# Fitting a minibinder to a plant peptidase-domain protein

How does a small protein grip a surface that mixes positive charges, nonpolar patches and exposed backbone? Each calls for different chemistry, and any polar group that gives up its water needs a partner in return. This is the problem posed by a site on the peptidase S26 domain-containing protein of *Amborella trichopoda*.

Target sequence: MALVLTEFTRNKGNLIYLAHRLEYSAAISWKKYKVGEIRDDQIGDSLIKNLFQDKLTTYMHWKQGEEMASTIAGKEGTLLVRKIPLPRPTEVFVGDVVILKDPEHANDYLVRRLAAVEGYQMVSKDNNDKPFVLKKDQCWVLADNKSLSAQSSQREARDSRTFGPVTMANIIGRVIYCLCSSADHGPVQNSRFGMRDDSPVLAVELDVDEMAKVTKI

Starting minibinder, 94 residues: MELSQEELEKIYEKIEKRIATGKSYLYDEETGELRELTPEEGEDEAIIAVEEALLNAQFPDTFTVMRNLRFIIESEEGREEIDSKESLLRILNA

Predicted complex (target, then binder):
Amino acid sequence: MALVLTEFTRNKGNLIYLAHRLEYSAAISWKKYKVGEIRDDQIGDSLIKNLFQDKLTTYMHWKQGEEMASTIAGKEGTLLVRKIPLPRPTEVFVGDVVILKDPEHANDYLVRRLAAVEGYQMVSKDNNDKPFVLKKDQCWVLADNKSLSAQSSQREARDSRTFGPVTMANIIGRVIYCLCSSADHGPVQNSRFGMRDDSPVLAVELDVDEMAKVTKI
Amino acid sequence: MELSQEELEKIYEKIEKRIATGKSYLYDEETGELRELTPEEGEDEAIIAVEEALLNAQFPDTFTVMRNLRFIIESEEGREEIDSKESLLRILNA
Repeated sequence: MALVLTEFTRNKGNLIYLAHRLEYSAAISWKKYKVGEIRDDQIGDSLIKNLFQDKLTTYMHWKQGEEMASTIAGKEGTLLVRKIPLPRPTEVFVGDVVILKDPEHANDYLVRRLAAVEGYQMVSKDNNDKPFVLKKDQCWVLADNKSLSAQSSQREARDSRTFGPVTMANIIGRVIYCLCSSADHGPVQNSRFGMRDDSPVLAVELDVDEMAKVTKI
Repeated sequence: MELSQEELEKIYEKIEKRIATGKSYLYDEETGELRELTPEEGEDEAIIAVEEALLNAQFPDTFTVMRNLRFIIESEEGREEIDSKESLLRILNA
């Protein structure tokens, strides 16, 4: 059954990612132990802390919905997110797929493409809306799924076309890798600047090329 | 209509070659100032211009303009402004 094979394949990809995370956490904990930053009785806590704590440069995010479907396949999946604690235009670039706090629903998150930042002029094609310039710390985010953004339907693609500009501070990170299934996993296509910034992070956190080879069937 | 990753890499290779053998500029529409870029600045500004062109092509019901700045390359192959998917296709096919 396709659902059973999809679940098995997704679990295999998640297992590979978790194995890399554990290996990295062990390496960091061992390094700290050797230099005297932690004691013998702290090694276990260090392993767990480095596996899940905020100091890691990445984290896993469970996403739901098809808003990014042409870029991130499936209704559900696990995303690898590069943390960006100070989201400015020099750190997060136009064309990046970002995770941000939902401006309308506290404690919820959205995954969208950053389409514009401060200083960009937003011009509607139909001329009924006045042009405007994004103010300092404002950005414009869009859902990639064109069927949700169809003009006549406006089928609740919740992005800046519905809720307006959002503050850059709502951005938490850049989505760099998708673990949707063994067939649909791989790097997320971000801006060229974003891809260059994240390449070393991916090399350390995941063996992206090896995972891609394993899932090509 | 859609550019593949192979086509995009080829576009960037052609842009980098034109910058290396020619000149690149930013034109400020509000002040009328034309500023010549170093090759390093030109490569970065080219990335911005290409990303804007792709986004505007992807979301045709919204129109994005970067700070009223126009990115222009002048080379032996002629003058080209990177402002649209059409300009990217001209570079690809040149």

Every complex here is a computed model, and every binding outcome is a prediction rather than a measurement. Each mutant is made from the running best and compared with it, beginning with the starting design.

## Glu52 to Trp

Glu52, in the binder's second helix, lies against target Tyr120 and hydrogen-bonds to it. How does a large aromatic ring compare?

Predicted binding is essentially unchanged, and Glu52 stays. Trp52 finds no lasting partner, while binder Phe63 gains contact with target Lys125, so the changes may offset each other.

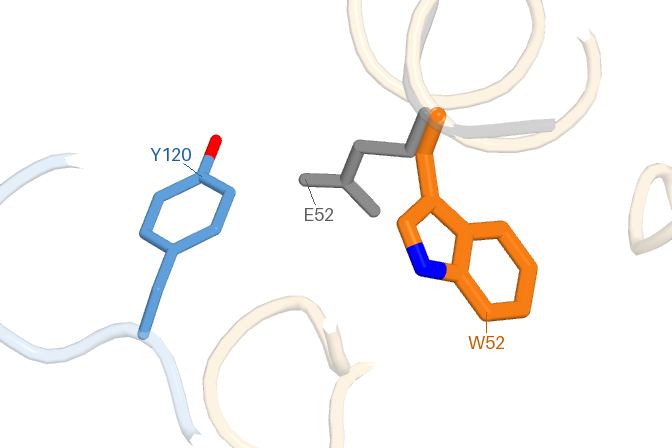
Glu52 to Trp beside target Tyr120, with the old side chain gray, the new one orange and the target blue. These views use one predicted model apiece and draw its polar contacts as dashes; the description keeps to bonds found in a majority of the models.

## Glu51 to Lys

Next along the helix, Glu51 rests against target Ser191 and hydrogen-bonds to the backbone of Arg192. What happens when its charge is reversed?

The predicted loss is large, and Glu51 is retained. The mutant cannot be placed reliably on the target. Lysine cannot accept a hydrogen bond, but repulsion from target Arg192 may matter more.

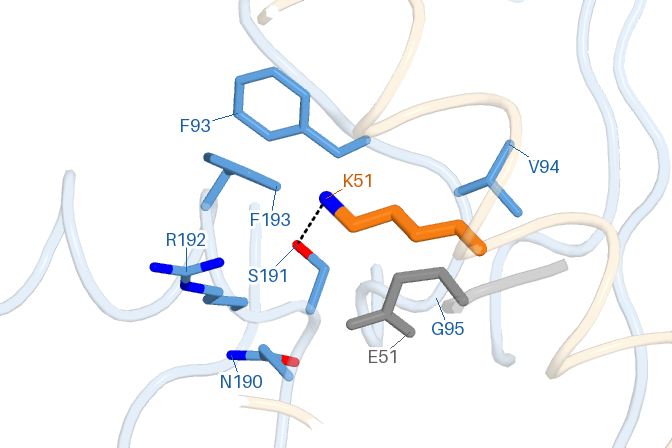
Glu51 to Lys, with target residues including Val94, Ser191 and Arg192.

## Phe59 to Trp

Phe59 reaches from a binder loop to target Leu142 and Ala143. Does ring size matter here?

The calculation barely distinguishes the two, so Phe59 remains. Trp59 keeps the contact with Leu142 but not Ala143, suggesting that the extra ring surface finds little to cover.

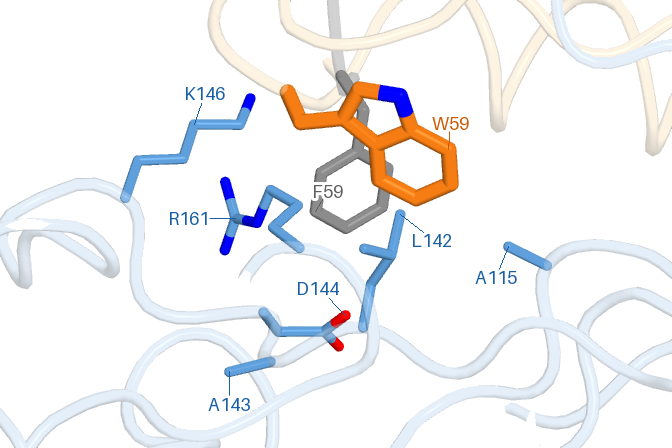
Phe59 to Trp near target Leu142, Ala143 and Asp144.

## Met66 to Arg

Met66, in the binder's third strand, only grazes target Tyr120. What follows from putting arginine there?

Predicted binding is improved, and Arg66 enters the running best. It lies against target Val123, and its backbone hydrogen-bonds to that of target Gln121. Such bonds join strands into sheets, so the gain may owe more to strand pairing than to charge.

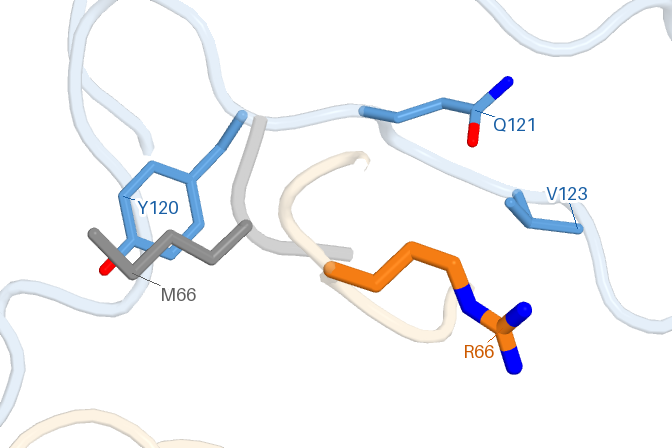
Met66 to Arg with target Tyr120, Gln121 and Val123.

## Glu51 to Ser

Binder Glu51 still meets target Ser191 and the backbone of Arg192. How does a short, neutral side chain fare in its place?

Predicted binding stays about level, and the mutation is not adopted. Ser51 only brushes target Val94 and Ser191. The glutamate's hydrogen bond thus seems dispensable, which points to charge or length as lysine's problem.

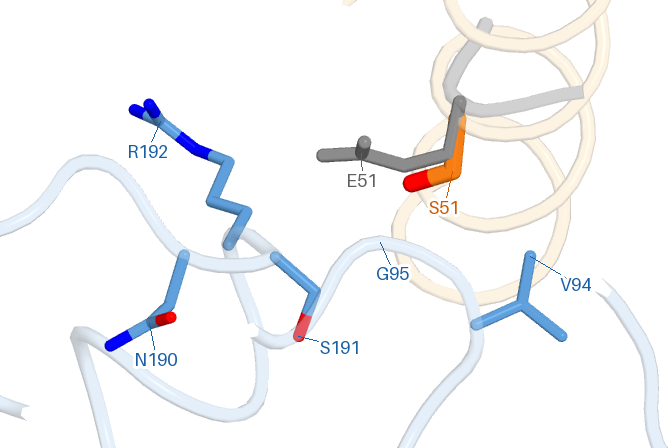
Glu51 to Ser near target Val94, Ser191 and Arg192.

## Glu9 to Asp

In the binder's first helix, Glu9 forms a salt bridge with target Arg192. What if the same charge sits on a side chain one carbon shorter?

The mutant is predicted to bind worse, so Glu9 stays. The bridge survives; binder Val65 gains contact with target Tyr120, while binder Phe59 loses target Asp144. These contacts do not clearly explain the loss, though aspartate's poorer fit to helices may contribute.

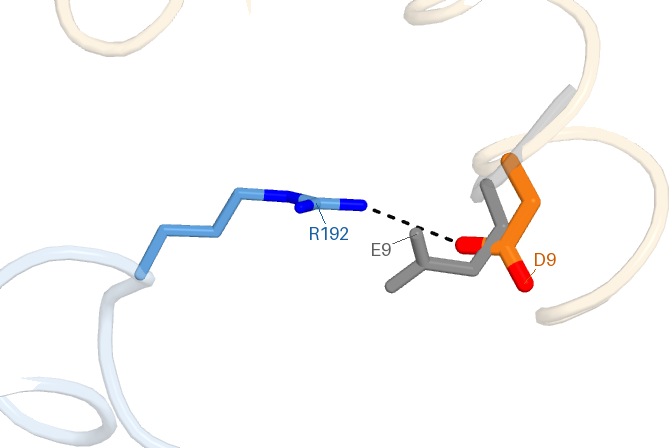
Glu9 to Asp with target Arg192.

## Phe63 to Met

Phe63, in the binder's third strand, sits among target Met122, Val123, Ser124, Phe132 and Trp140. Does this patch prefer a rigid ring or a flexible chain?

Methionine is favored by the calculation and is carried forward. Its contacts narrow to Met122, Ser124 and Trp140, so broader coverage is not the explanation. Perhaps a flexible side chain settles in with less strain.

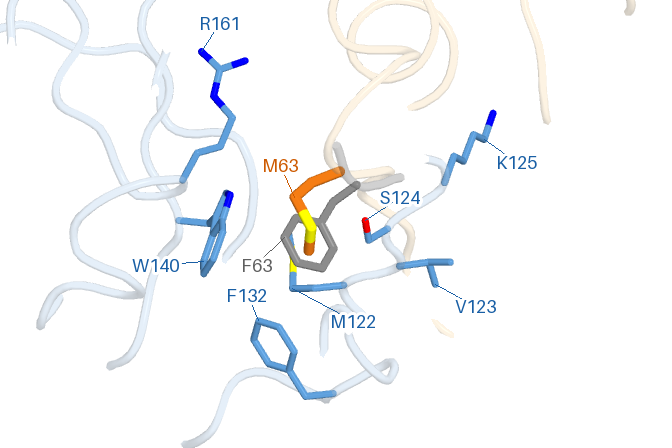
Phe63 to Met among target residues including Met122, Ser124, Phe132 and Trp140.

## Glu51 to Arg and Asp61 to Leu

Binder Glu51 now hydrogen-bonds to both target Ser191 and the backbone of Arg192, while Asp61, in a binder loop, hardly reaches target Asp126. What comes of replacing both acids?

Predicted binding is sharply reduced, and neither mutation is kept. No dependable bound arrangement emerges. The effects cannot be separated, but the earlier lysine result casts suspicion on a long, positive side chain near target Arg192.

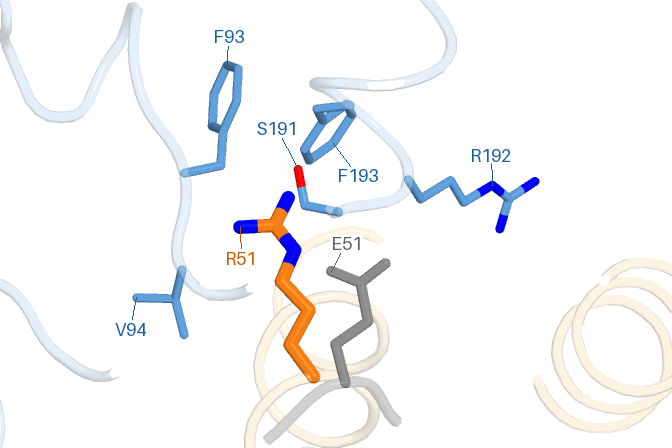
Glu51 to Arg near target Val94, Ser191, Arg192 and Phe193.

## Glu51 to Ser and Leu55 to Ile

Binder Glu51 holds those same hydrogen bonds, and Leu55, a helical turn away, lies against target Arg113 and Ala115. How do serine and isoleucine perform together?

They bring a predicted gain, and both join the running best. Ser51 nestles against target Val94, and Ile55 keeps leucine's partners. Elsewhere, binder Gln5 hydrogen-bonds to target Gln189, binder Glu16 forms a salt bridge with target Arg192, and binder Gln58 adds a backbone hydrogen bond with target Lys146.

A smaller residue beside a differently branched one may let the helices seat more snugly. Serine alone made little difference, which hints at a role for isoleucine, but that comparison involved an earlier running best.

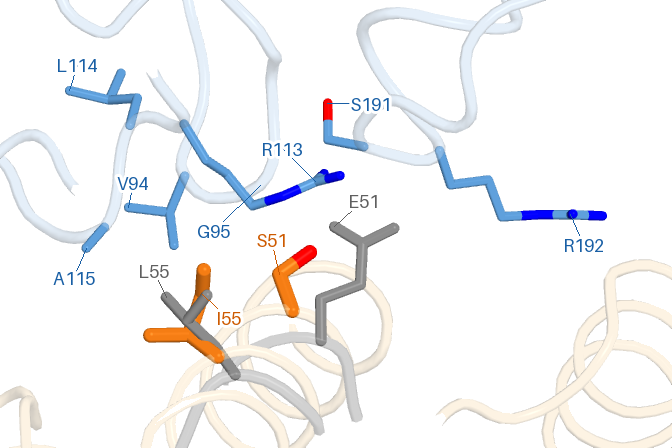
Leu55 to Ile and Glu51 to Ser, with target Val94, Arg113, Ala115 and Ser191.

## Gln58 to Arg

Gln58, in the binder's second helix, hydrogen-bonds to target Asp144 as well as Lys146. What does a positive charge do here?

There is no clear predicted change, and Gln58 is kept. Arg58 preserves the backbone bond and forms a salt bridge with Asp144, but also presses against target Arg113. Attraction and repulsion plausibly cancel.

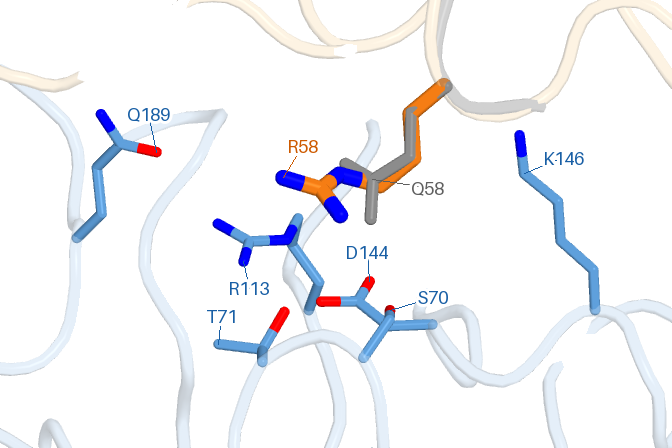
Gln58 to Arg near target Arg113, Asp144 and Lys146.

## Asp61 to Glu

Binder Asp61 makes only glancing contact with target Lys125. Does lengthening the acid make a difference?

Predicted binding is about the same, so Asp61 stays. Glu61 scarcely reaches the lysine either, and binder Gln5 loses its hydrogen bond to target Gln189. This loop position seems too peripheral for the extra length to count.

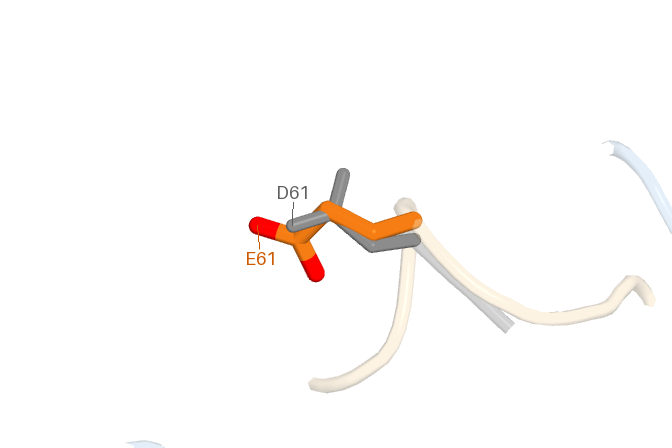
Asp61 to Glu, with no target residue near enough to be drawn.

## Ile55 to Glu and Val65 to Arg

Binder Ile55 contacts target Arg113 and Ala115, while Val65, in the binder's third strand, covers target Ala116 and Met122. What happens when both become charged?

The pair is strongly disfavored by the calculation and is dropped. Glu55 touches only Arg113, Arg65 spreads over Ala115, Ala116 and Met122, and binder Thr64 loses a hydrogen bond to target Lys125. Stripping water from charges to lay them on nonpolar surface is probably costly, although either mutation could dominate.

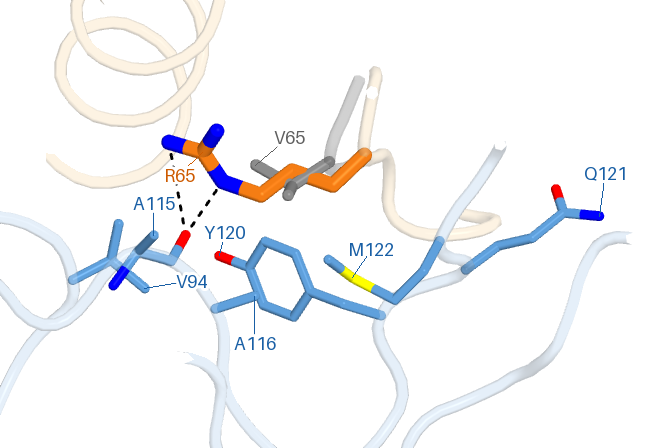
Val65 to Arg with target Ala115, Ala116 and Met122.

## Met63 to Arg

Binder Met63 now touches target Met122, Val123, Ser124 and Trp140. How does this patch respond to a long chain with a charged tip?

Predicted binding hardly moves, and Met63 remains. Arg63 runs along target Met122, Val123, Ser124 and Phe132 and hydrogen-bonds to the backbones of Met122 and Lys130, which may repay the cost of bringing in a charge. Nearby, target Lys125 trades a backbone hydrogen bond with binder Thr62 for one with Pro60, and binder Val65 reaches target Tyr120.

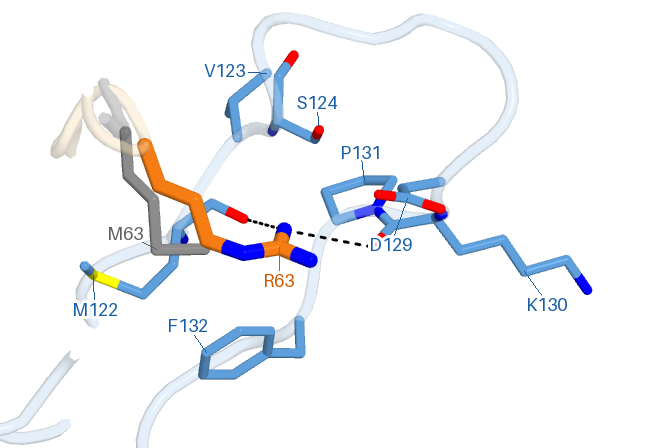
Met63 to Arg among target Met122, Val123, Ser124, Lys130 and Phe132.

## Ile55 to Trp

Binder Ile55 offers target Arg113 and Ala115 a compact nonpolar surface. What about a much larger one?

This mutant is predicted to bind far worse, and Ile55 stays. Trp55 keeps both partners, but binder Gln5, Glu16 and Ser51 lose their respective contacts with target Gln189, Arg192 and Val94. The bulky ring probably props the helices away from the target.

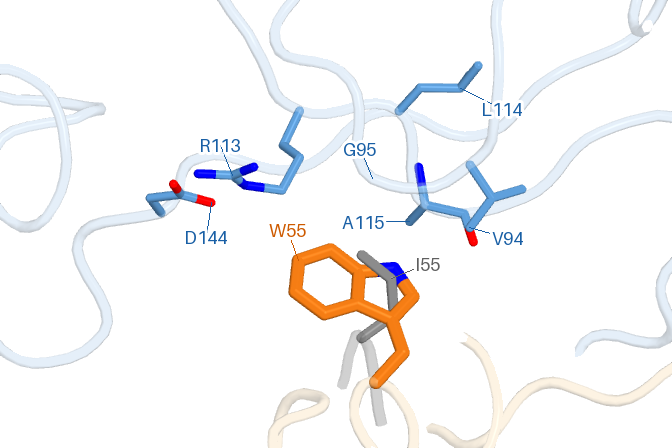
Ile55 to Trp near target Val94, Arg113 and Ala115.

## Glu9 to Gln

Binder Glu9 still pairs with target Arg192. What if its length is preserved and its charge removed?

The calculation favors neither, leaving Glu9 in place. Gln9 hydrogen-bonds to the same arginine. Together with the aspartate result, this suggests that reach or helix preference matters more here than charge.

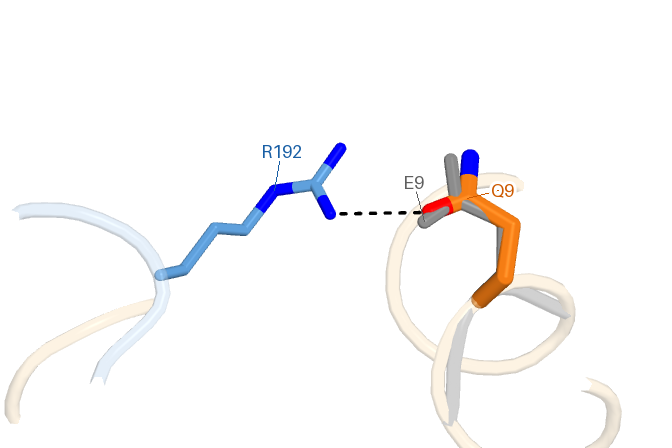
Glu9 to Gln with target Arg192.

## Leu8 to Ile and Glu16 to Asp

In the binder's first helix, Leu8 skims target Gln189 and Glu16 bridges to target Arg192. What is the effect of two conservative mutations?

Predicted binding is effectively unchanged, and neither is adopted. Neither new residue holds a steady contact with the target. The Glu16 bridge appears expendable, perhaps because binder Glu9 also serves that arginine.

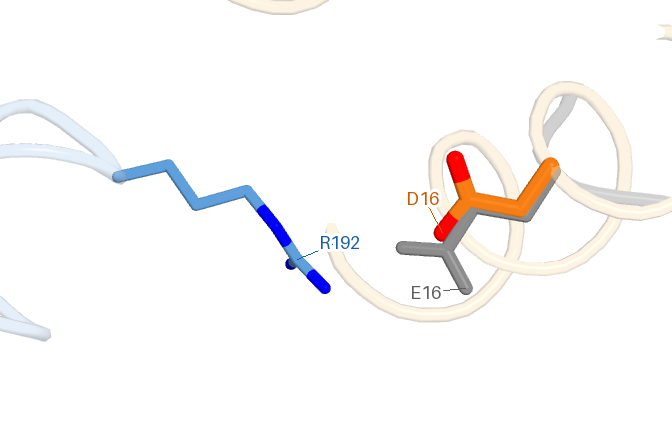
Glu16 to Asp with target Arg192.

## The design with Ser51, Ile55, Met63 and Arg66

The overall best carries Met66 to Arg, Phe63 to Met, Glu51 to Ser and Leu55 to Ile. It is predicted to bind far better than the start, with a confidently modeled interface.

Final sequence: MELSQEELEKIYEKIEKRIATGKSYLYDEETGELRELTPEEGEDEAIIAVSEALINAQFPDTMTVRRNLRFIIESEEGREEIDSKESLLRILNA

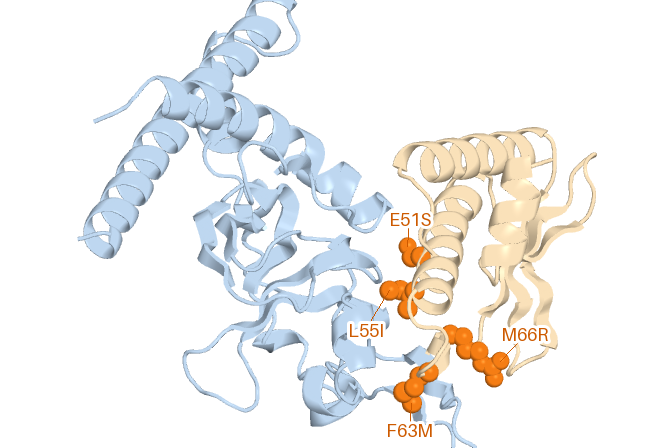
The whole final complex, with the target pale blue, the binder pale orange and side chains that differ from the start as orange spheres.

What, then, does this target want? The predictions favor a binder that pairs backbone to backbone, with Thr62, Thr64 and Arg66 meeting target Lys125, Val123 and Gln121. Alongside, binder Val65 covers nonpolar surface, and position 63 prefers flexible methionine to phenylalanine while tolerating arginine.

In the binder's second helix, the favored combination is small Ser51 against target Val94 and compact, nonpolar Ile55 against target Arg113 and Ala115. Target Arg192 is well served by glutamate or glutamine at binder position 9. Binder Tyr12, Ile47 and Ile48 cover the target's Arg192 and Phe193 patch, and binder Asp44 pairs with target Arg196, though no mutant tests these positions.

The predictions argue against a long, positive side chain at binder position 51, a bulky ring at 55, charges at 55 and 65 together, and a shortened acid at 9.